Designing a minibinder against a STAS/SEC14 domain-containing protein

The starting design was a helical minibinder of 92 residues, modelled against a STAS/SEC14 domain-containing protein from Bacteroidota. Every structure and every effect on binding described here came from computation, with nothing measured in an experiment.

Target sequence, possibly a single domain of the protein: MEVTIDDQDGVIMRRFSGEVCFEDMIESWNRLLTSYPNLKQYKGILTNFLEADIKHEDNNLNGIVEFLKGYLDQLKDLKIAIVMDTPMVTNTIIVGQRVKSLQIKPFSTVEAALQWIEN

Starting binder sequence: MLKVIRRVAEKIYKILLKILEEEEKAGGNPFVLIELRFLLELFKLVMERIDSFEKSKKKGKSKEELEEDFEIIVALMENAIEQLADFFERHN

The predicted pose of the binder on its target:
Amino acid sequence: MEVTIDDQDGVIMRRFSGEVCFEDMIESWNRLLTSYPNLKQYKGILTNFLEADIKHEDNNLNGIVEFLKGYLDQLKDLKIAIVMDTPMVTNTIIVGQRVKSLQIKPFSTVEAALQWIEN
Amino acid sequence: MLKVIRRVAEKIYKILLKILEEEEKAGGNPFVLIELRFLLELFKLVMERIDSFEKSKKKGKSKEELEEDFEIIVALMENAIEQLADFFERHN
Repeated sequence: MEVTIDDQDGVIMRRFSGEVCFEDMIESWNRLLTSYPNLKQYKGILTNFLEADIKHEDNNLNGIVEFLKGYLDQLKDLKIAIVMDTPMVTNTIIVGQRVKSLQIKPFSTVEAALQWIEN
Repeated sequence: MLKVIRRVAEKIYKILLKILEEEEKAGGNPFVLIELRFLLELFKLVMERIDSFEKSKKKGKSKEELEEDFEIIVALMENAIEQLADFFERHN
């Protein structure tokens, strides 16, 4: 598993490749929050899973929801786009429903996700 | 209310299938094809979640569980409609 975190044009890019588990997702969020202590100057965060093989585990959603609830003040004004090639849409929608103060949406292409973040 | 949502999702799904077929025959843009297949998945998920919801009423789910399931279905349909509209704006 590899993850890169960088930014371009006011959008922080989180790109995963290989087999990705819950702990990998949380660790990368911690890296992002450490590397970008002032999120207010950014428009959004784009998480790219197109090259990732995400492992399904029973409690991944609860853990992600609880993690995001711990950072609402930092994340609430950002658009968080999840780019995926798999039918993981339901999980993204569930997270959004459980953390309604955040703007989280799934997309199939980076282009579509960037357009949403910019608008 | 879910019956109406399911009927609308099914009609949109069939229209998108036809659009996908025409785009494939025209040797379409790979990104447009990927987005069309994704849109088809979104409306298929709405229909599948509605069907599962109707079955789970008989399985004795709590009122709280059924309310959450209903909210997720509405959110899935809202997301699908938004992405459909965005798709046509990007490609028209």

The binder met the target with its second and third helices. On helix 2, Phe38 lay against target Val89, Phe107 and Ser108, while Leu42 and Leu45 also touched target Val89. Binder Glu35 rested on target Thr109, near the like charge of target Glu111.

Along helix 3, Ile72, Ala75, Leu76 and Asn79 covered a surface formed by target Ile93, Ile94, Gln97 and Pro106. Binder Glu68 and Glu82 made salt bridges with target Arg98 and Lys105, respectively. Binder Gln83 hydrogen-bonded to the backbone of target Pro106, and binder Arg90 leaned on target Ala112 and Gln115. Each candidate was made by editing the baseline, meaning the best binder so far, and was compared with it.

1. The first candidate changed Ala75 to Pro and Leu76 to Ile, both in helix 3. Ala75 had touched target Gln97, and Leu76 had touched target Ile93. The pair ranked worse than the baseline and was dropped. The binder could not be placed on the target with confidence, so its new contacts were unknown. Proline lacks the backbone amide hydrogen that a helix needs and may have distorted helix 3, although the beta-branched isoleucine could also have contributed.

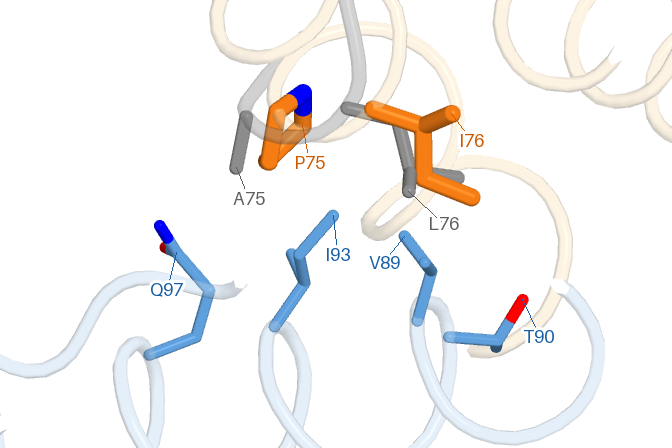
Ala75 to Pro and Leu76 to Ile beside target Val89, Thr90, Ile93 and Gln97, with old side chains in gray, new ones in orange and target residues in blue. These views use one predicted model apiece and draw its polar contacts as dashes; a bond that most other predictions lack is treated as absent in the text.

2. Glu41 to Lys in helix 2 came together with Glu68 to Asp in helix 3. Glu41 had no consistent partner on the target, whereas Glu68 paired with target Arg98. The combination was predicted to be neutral, and the baseline stood. Lys41 reached target Pro87, but Asp68, shorter by a methylene group, lost the salt bridge, and binder Asn79 lost contact with target Pro106. The gains and losses may have cancelled, or each may have mattered little.

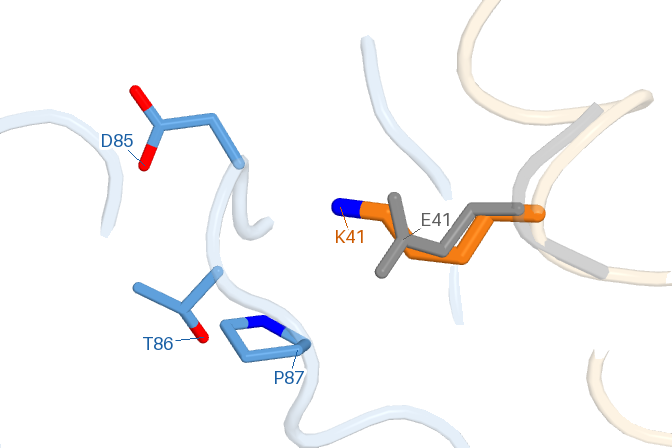
Glu41 to Lys, shown with target Asp85, Thr86 and Pro87.

3. This candidate combined Phe38 to Tyr with Glu68 to Lys. The phenyl ring had sat against target Val89, Phe107 and Ser108, and the glutamate had bridged to target Arg98. Predicted binding was weaker, and neither edit was kept. No reliable arrangement of the complex emerged. A lysine facing an arginine would be expected to repel it, and a hydroxyl might fit poorly in the largely nonpolar site around the ring, but this candidate could not separate the two effects.

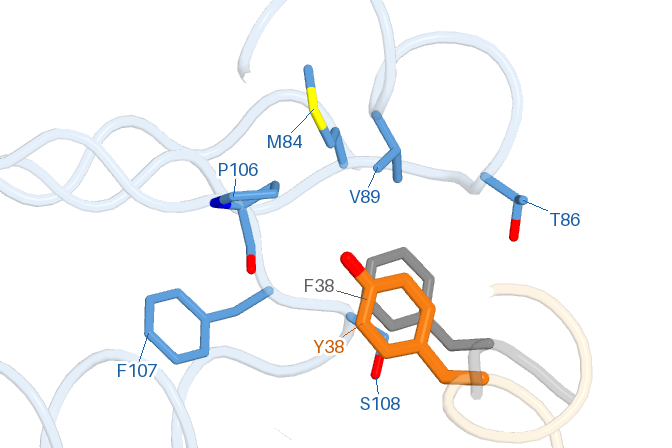
Phe38 to Tyr among target Met84, Thr86, Val89, Pro106, Phe107 and Ser108.

4. Phe38 to His was paired with Ala75 to Pro, altering the ring that met target Val89, Phe107 and Ser108 and the methyl group that met target Gln97. The candidate scored far below the baseline and was discarded. Its position on the target was too uncertain for contacts to be assigned. Histidine is smaller and more polar than phenylalanine, so poorer hydrophobic packing may have compounded a proline distortion of helix 3.

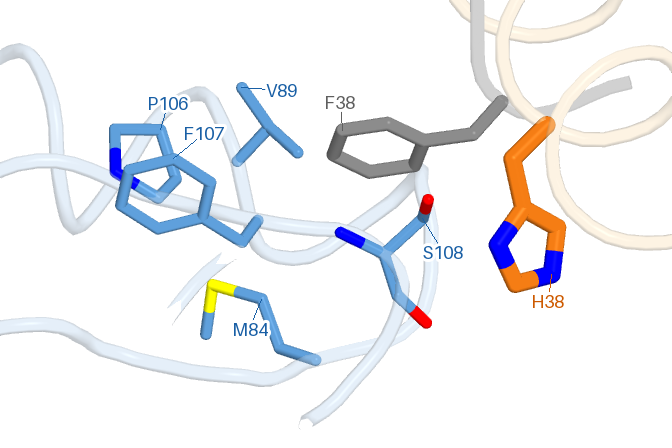
Phe38 to His, with target Met84, Val89, Pro106, Phe107 and Ser108.

5. Arg49 to Ala shortened a helix 2 side chain that had only grazed target Thr90. The edit was predicted to be beneficial, and this candidate became the baseline. Ala49 made no lasting contact, but new ones appeared elsewhere: binder Glu35 hydrogen-bonded to target Thr109, binder Phe38 reached target Thr86, and binder Glu71 formed a salt bridge with target Lys100. Removing a long, charged side chain that lacked a good partner plausibly let the helices settle more favorably.

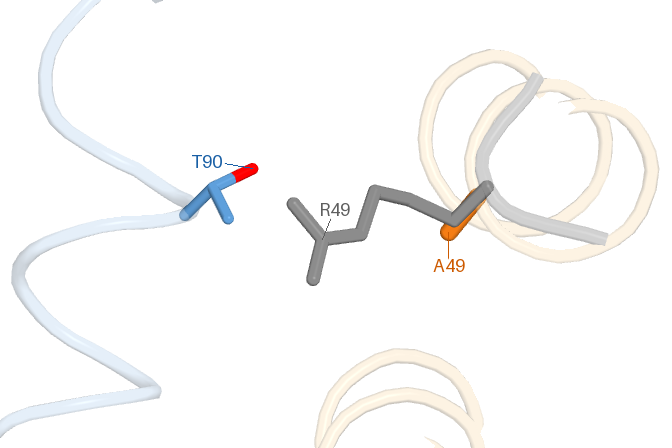
Arg49 to Ala next to target Thr90.

6. Glu41 to Gln removed the charge from a residue that, in the new baseline, lay against target Thr86. The candidate ranked about the same and was not adopted. Gln41 kept that contact, while the hydrogen bond from binder Glu35 to target Thr109 disappeared. Glutamine and glutamate have nearly the same shape, so the result suggested that the charge at position 41 mattered little.

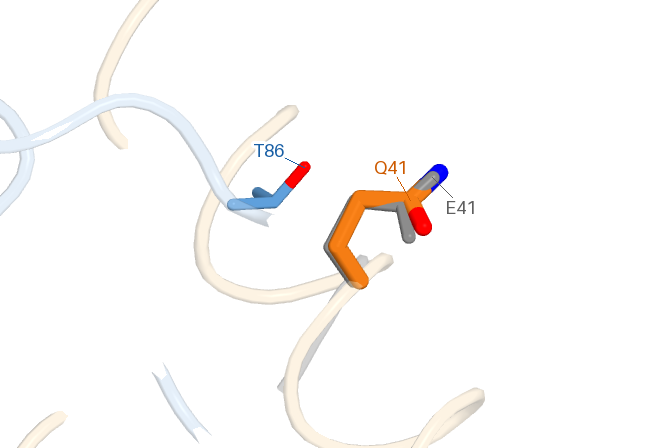
Glu41 to Gln beside target Thr86.

7. Glu41 to Gln appeared again, now with Asn79 to Asp in helix 3. Glu41 had touched target Thr86, and Asn79 had touched target Ile93. Together the edits were predicted to be deleterious, leaving the baseline unchanged. Gln41 only brushed target Thr86, and Asp79 lay against target Ile93 and Pro106. Since Gln41 alone had been neutral, the aspartate was the likelier cause. A carboxylate is costly to strip of water, and these nonpolar neighbors could offer it little in return.

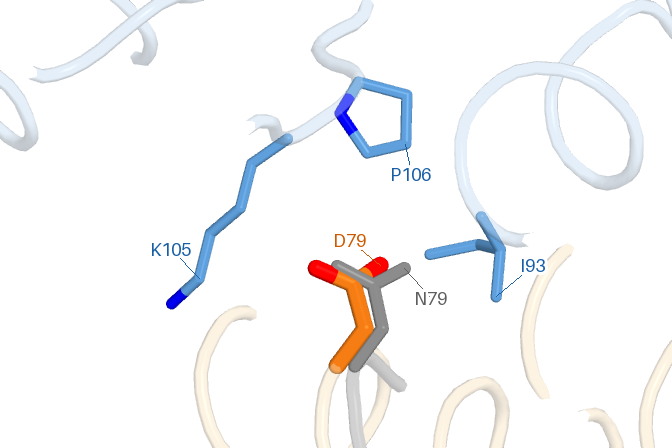
Asn79 to Asp, shown with target Ile93, Lys105 and Pro106.

8. Phe38 to Tyr was next made alone, adding a hydroxyl to the ring that contacted target Thr86, Val89, Phe107 and Ser108. It scored below the baseline, so phenylalanine stayed. Tyr38 still met target Val89, Phe107 and Ser108 but no longer Thr86, and binder Glu35 lost its hydrogen bond to target Thr109. The site probably could not accommodate the extra polar group without a shift in local packing.

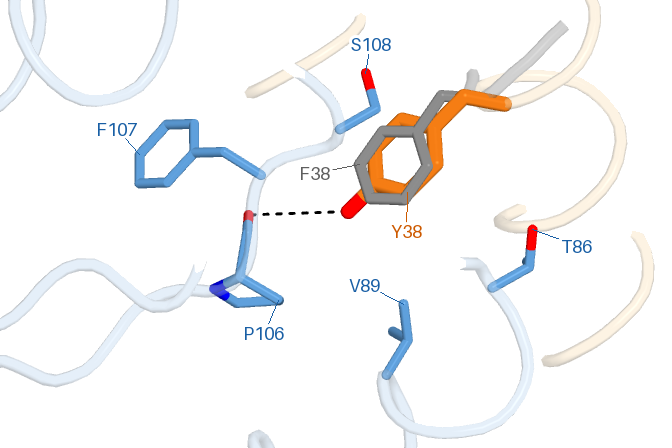
Phe38 to Tyr against target Thr86, Val89, Pro106, Phe107 and Ser108.

9. Leu42 to Ile was combined with Glu68 to Asp. The leucine had rested on target Val89, and the glutamate had paired with target Arg98. This candidate ranked worse and was set aside. Ile42 scarcely reached target Val89, and Asp68 again made no salt bridge. Either the lost charge pair or the beta-branched side chain in helix 2 could have been responsible, although Asp68 had been tolerated alongside Lys41 in candidate 2.

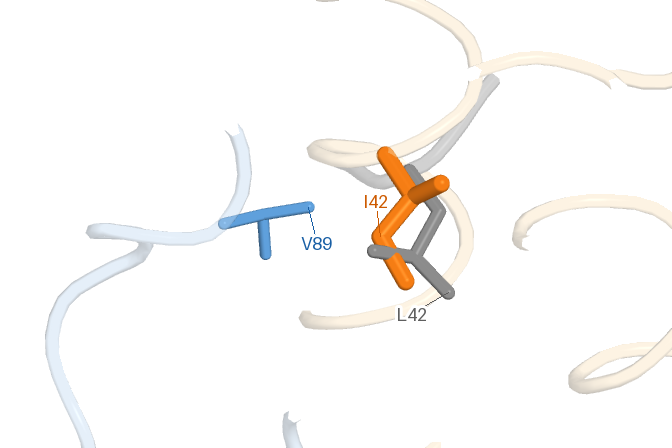
Leu42 to Ile near target Val89.

10. Leu76 to Lys placed a charge in the middle of the binding face of helix 3, where leucine had packed against target Ile93. Predicted binding weakened, and the leucine was retained. Lys76 touched target Ile93 and Thr90 and hydrogen-bonded to the latter, while binder Glu71 gained a hydrogen bond to target Gln97. However, binder Leu42 and Ala75 came away from target Val89 and Gln97, respectively, and binder Glu35 lost its hydrogen bond to target Thr109. The new bonds apparently did not repay the disturbed packing and the cost of holding a charge beside a hydrophobic residue.

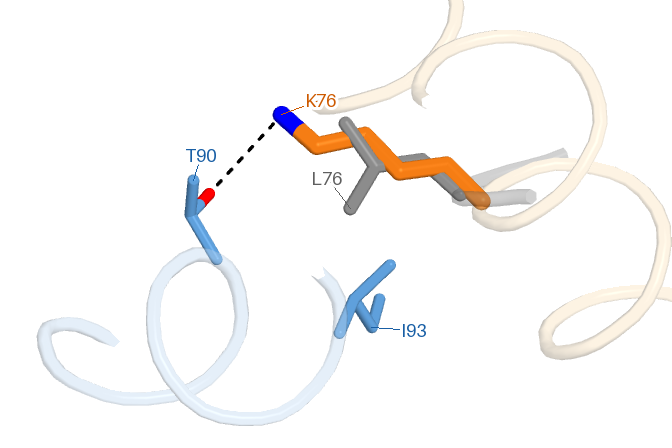
Leu76 to Lys, with target Thr90 and Ile93.

11. Glu41 to Thr put a short, uncharged side chain where glutamate had touched target Thr86. The candidate scored about level with the baseline and was not carried forward. Thr41 made the same contact, which supported the view that this position accepted a range of polar side chains.

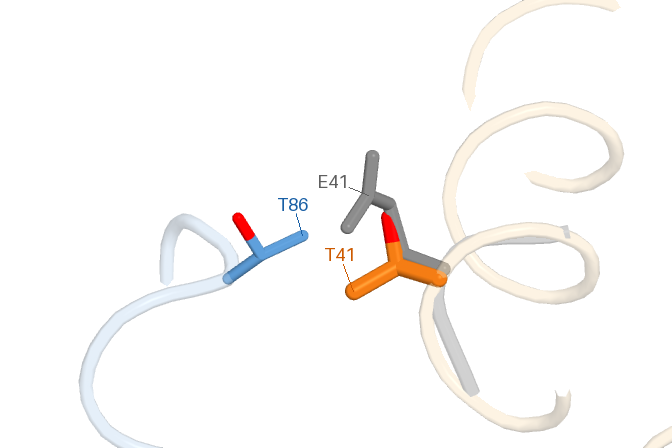
Glu41 to Thr alongside target Thr86.

12. Phe31 to Ile in helix 2 was accompanied by Asp86 to Phe in helix 3. Neither original residue had held a steady contact with the target. The candidate ranked far better, and both edits entered the baseline. Phe86 lay against target Phe107, Ala112, Gln115 and Trp116, while Ile31 touched target Glu111. Binder Ile34 also gained a contact with target Thr109, although binder Glu71 lost its salt bridge to target Lys100. Covering an aromatic, largely nonpolar patch with a phenyl ring was a plausible source of the gain, but neither edit was tested alone.

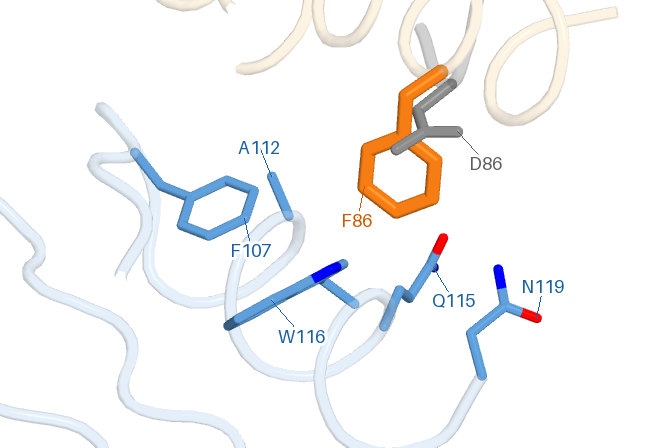
Asp86 to Phe among target Phe107, Ala112, Gln115, Trp116 and Asn119.

13. Phe86 to Thr and Arg90 to Leu altered adjacent turns of helix 3. Phe86 had covered target Phe107, Ala112, Gln115 and Trp116, and Arg90 had touched target Ala112 and Gln115, hydrogen-bonding to the latter. Predicted binding was far weaker, and both edits were rejected. Thr86 of the binder had no persistent contact, and Leu90 kept only its packing against target Gln115. Binder Ile34 and Phe38 also lost touch with target Thr109 and Pro106, respectively. The result fitted an important role for the ring at position 86, though the loss of arginine may have shared the blame.

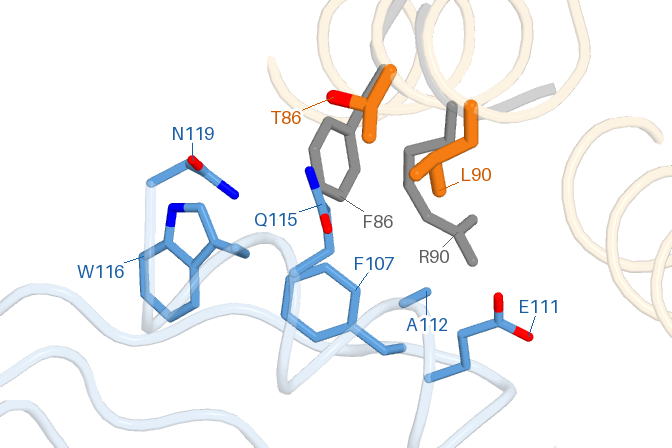
Phe86 to Thr and Arg90 to Leu, with target Phe107, Glu111, Ala112, Gln115, Trp116 and Asn119.

14. Ile12 to Tyr in helix 1 was paired with Leu42 to Asn in helix 2. Ile12 had no regular contact with the target, while Leu42 lay on target Val89. The candidate scored above the baseline and replaced it. Tyr12 did not engage the target either, and Asn42 only skimmed target Val89, so the contacts did not explain the improvement. An effect on the binder's own fold was possible, but could not be assigned to either edit.

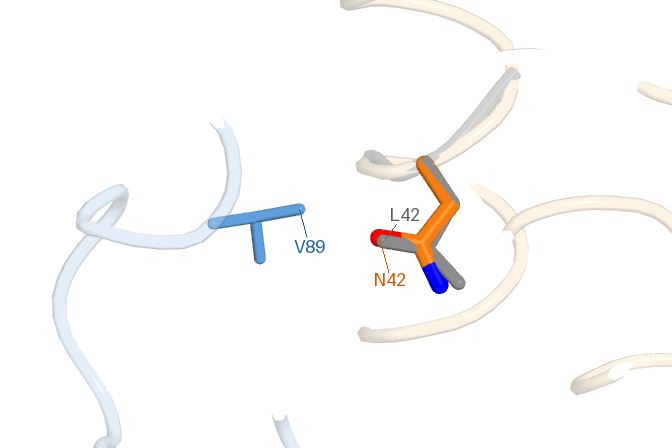
Leu42 to Asn beside target Val89.

15. Glu54 to Asn changed a helix 2 residue that had no stable partner on the target. The edit was predicted to be neutral and was not kept. Asn54 likewise stayed clear of the target, and exchanging one polar side chain for another away from the interface probably changed little.

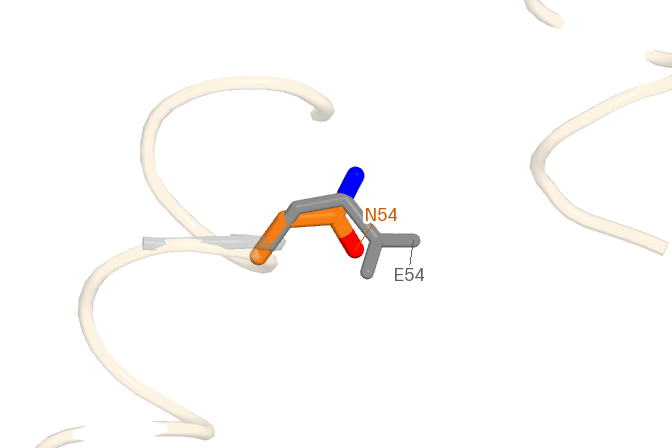
Glu54 to Asn, with no target residue near enough to be drawn.

16. Lys18 to Ala in helix 1 came with Glu41 to Asp in helix 2. In this baseline, neither original residue touched the target consistently. Predicted binding was essentially unchanged, and the baseline was retained. Ala18 formed no steady contact, whereas Asp41 rested on target Thr86 and hydrogen-bonded to it. That bond may simply have replaced similar bonds to water, giving little net benefit.

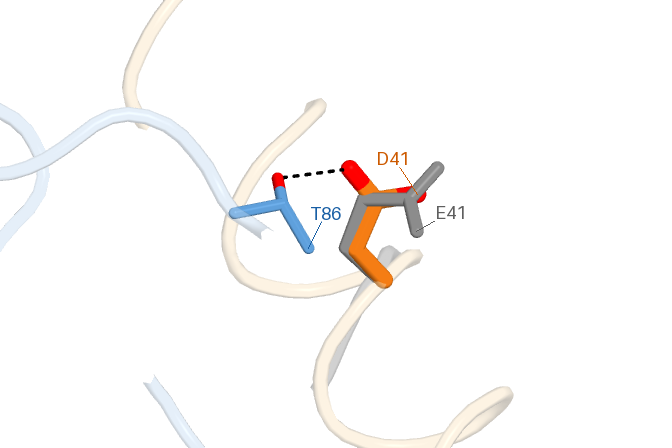
Glu41 to Asp next to target Thr86.

The best design overall was candidate 14, which ranked far better than the starting design and had a confidently predicted interface. It carried Arg49 to Ala, Phe31 to Ile, Asp86 to Phe, Ile12 to Tyr and Leu42 to Asn.

Final binder sequence: MLKVIRRVAEKYYKILLKILEEEEKAGGNPIVLIELRFLLENFKLVMEAIDSFEKSKKKGKSKEELEEDFEIIVALMENAIEQLAFFFERHN

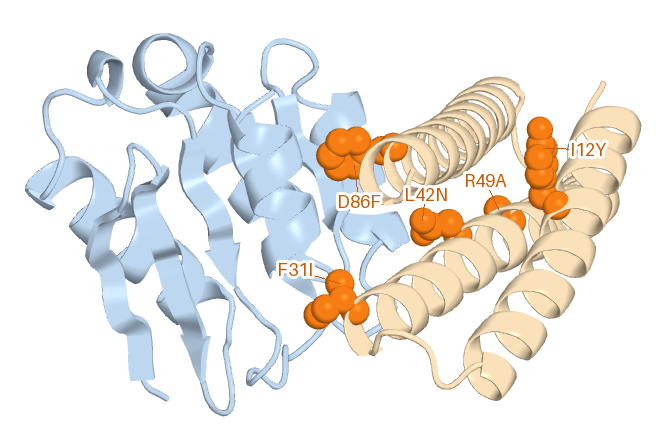
The whole final complex, with the target in pale blue, the binder in pale orange and the side chains that differ from the start as orange spheres.

For this target, the predictions favored a binder with phenylalanine at both positions 38 and 86. Phe38 covered target Val89, Pro106, Phe107 and Ser108, and Phe86 covered the patch around target Phe107 and Trp116. Aliphatic side chains extended the interface, with binder Ile34 on target Ser108 and Thr109, Leu45 on target Val89, Ile72 on target Ile94, Ala75 on target Gln97, and Leu76 on target Thr90 and Ile93. An uncharged Asn79 appeared to suit target Ile93 and Pro106, and a small alanine was preferred to arginine at binder position 49.

The favored design also kept salt bridges from binder Glu68 and Glu82 to target Arg98 and Lys105, and hydrogen bonds from binder Glu35, Gln83 and Arg90 to target Thr109, the Pro106 backbone and Gln115. None of these binder residues was edited alone, so their separate worth remained uncertain. Position 41 tolerated varied polar residues, and position 42 did not have to be hydrophobic, at least alongside Tyr12.

The predictions most directly disfavored tyrosine at binder position 38 and lysine at 76. Paired edits also argued, less certainly, against histidine at 38, isoleucine at 42, lysine at 68, proline at 75, aspartate at 79, and giving up Phe86 together with Arg90. On the whole, they favored covering the target's nonpolar patches with nonpolar side chains on unbroken helices, with charged groups kept toward the edges.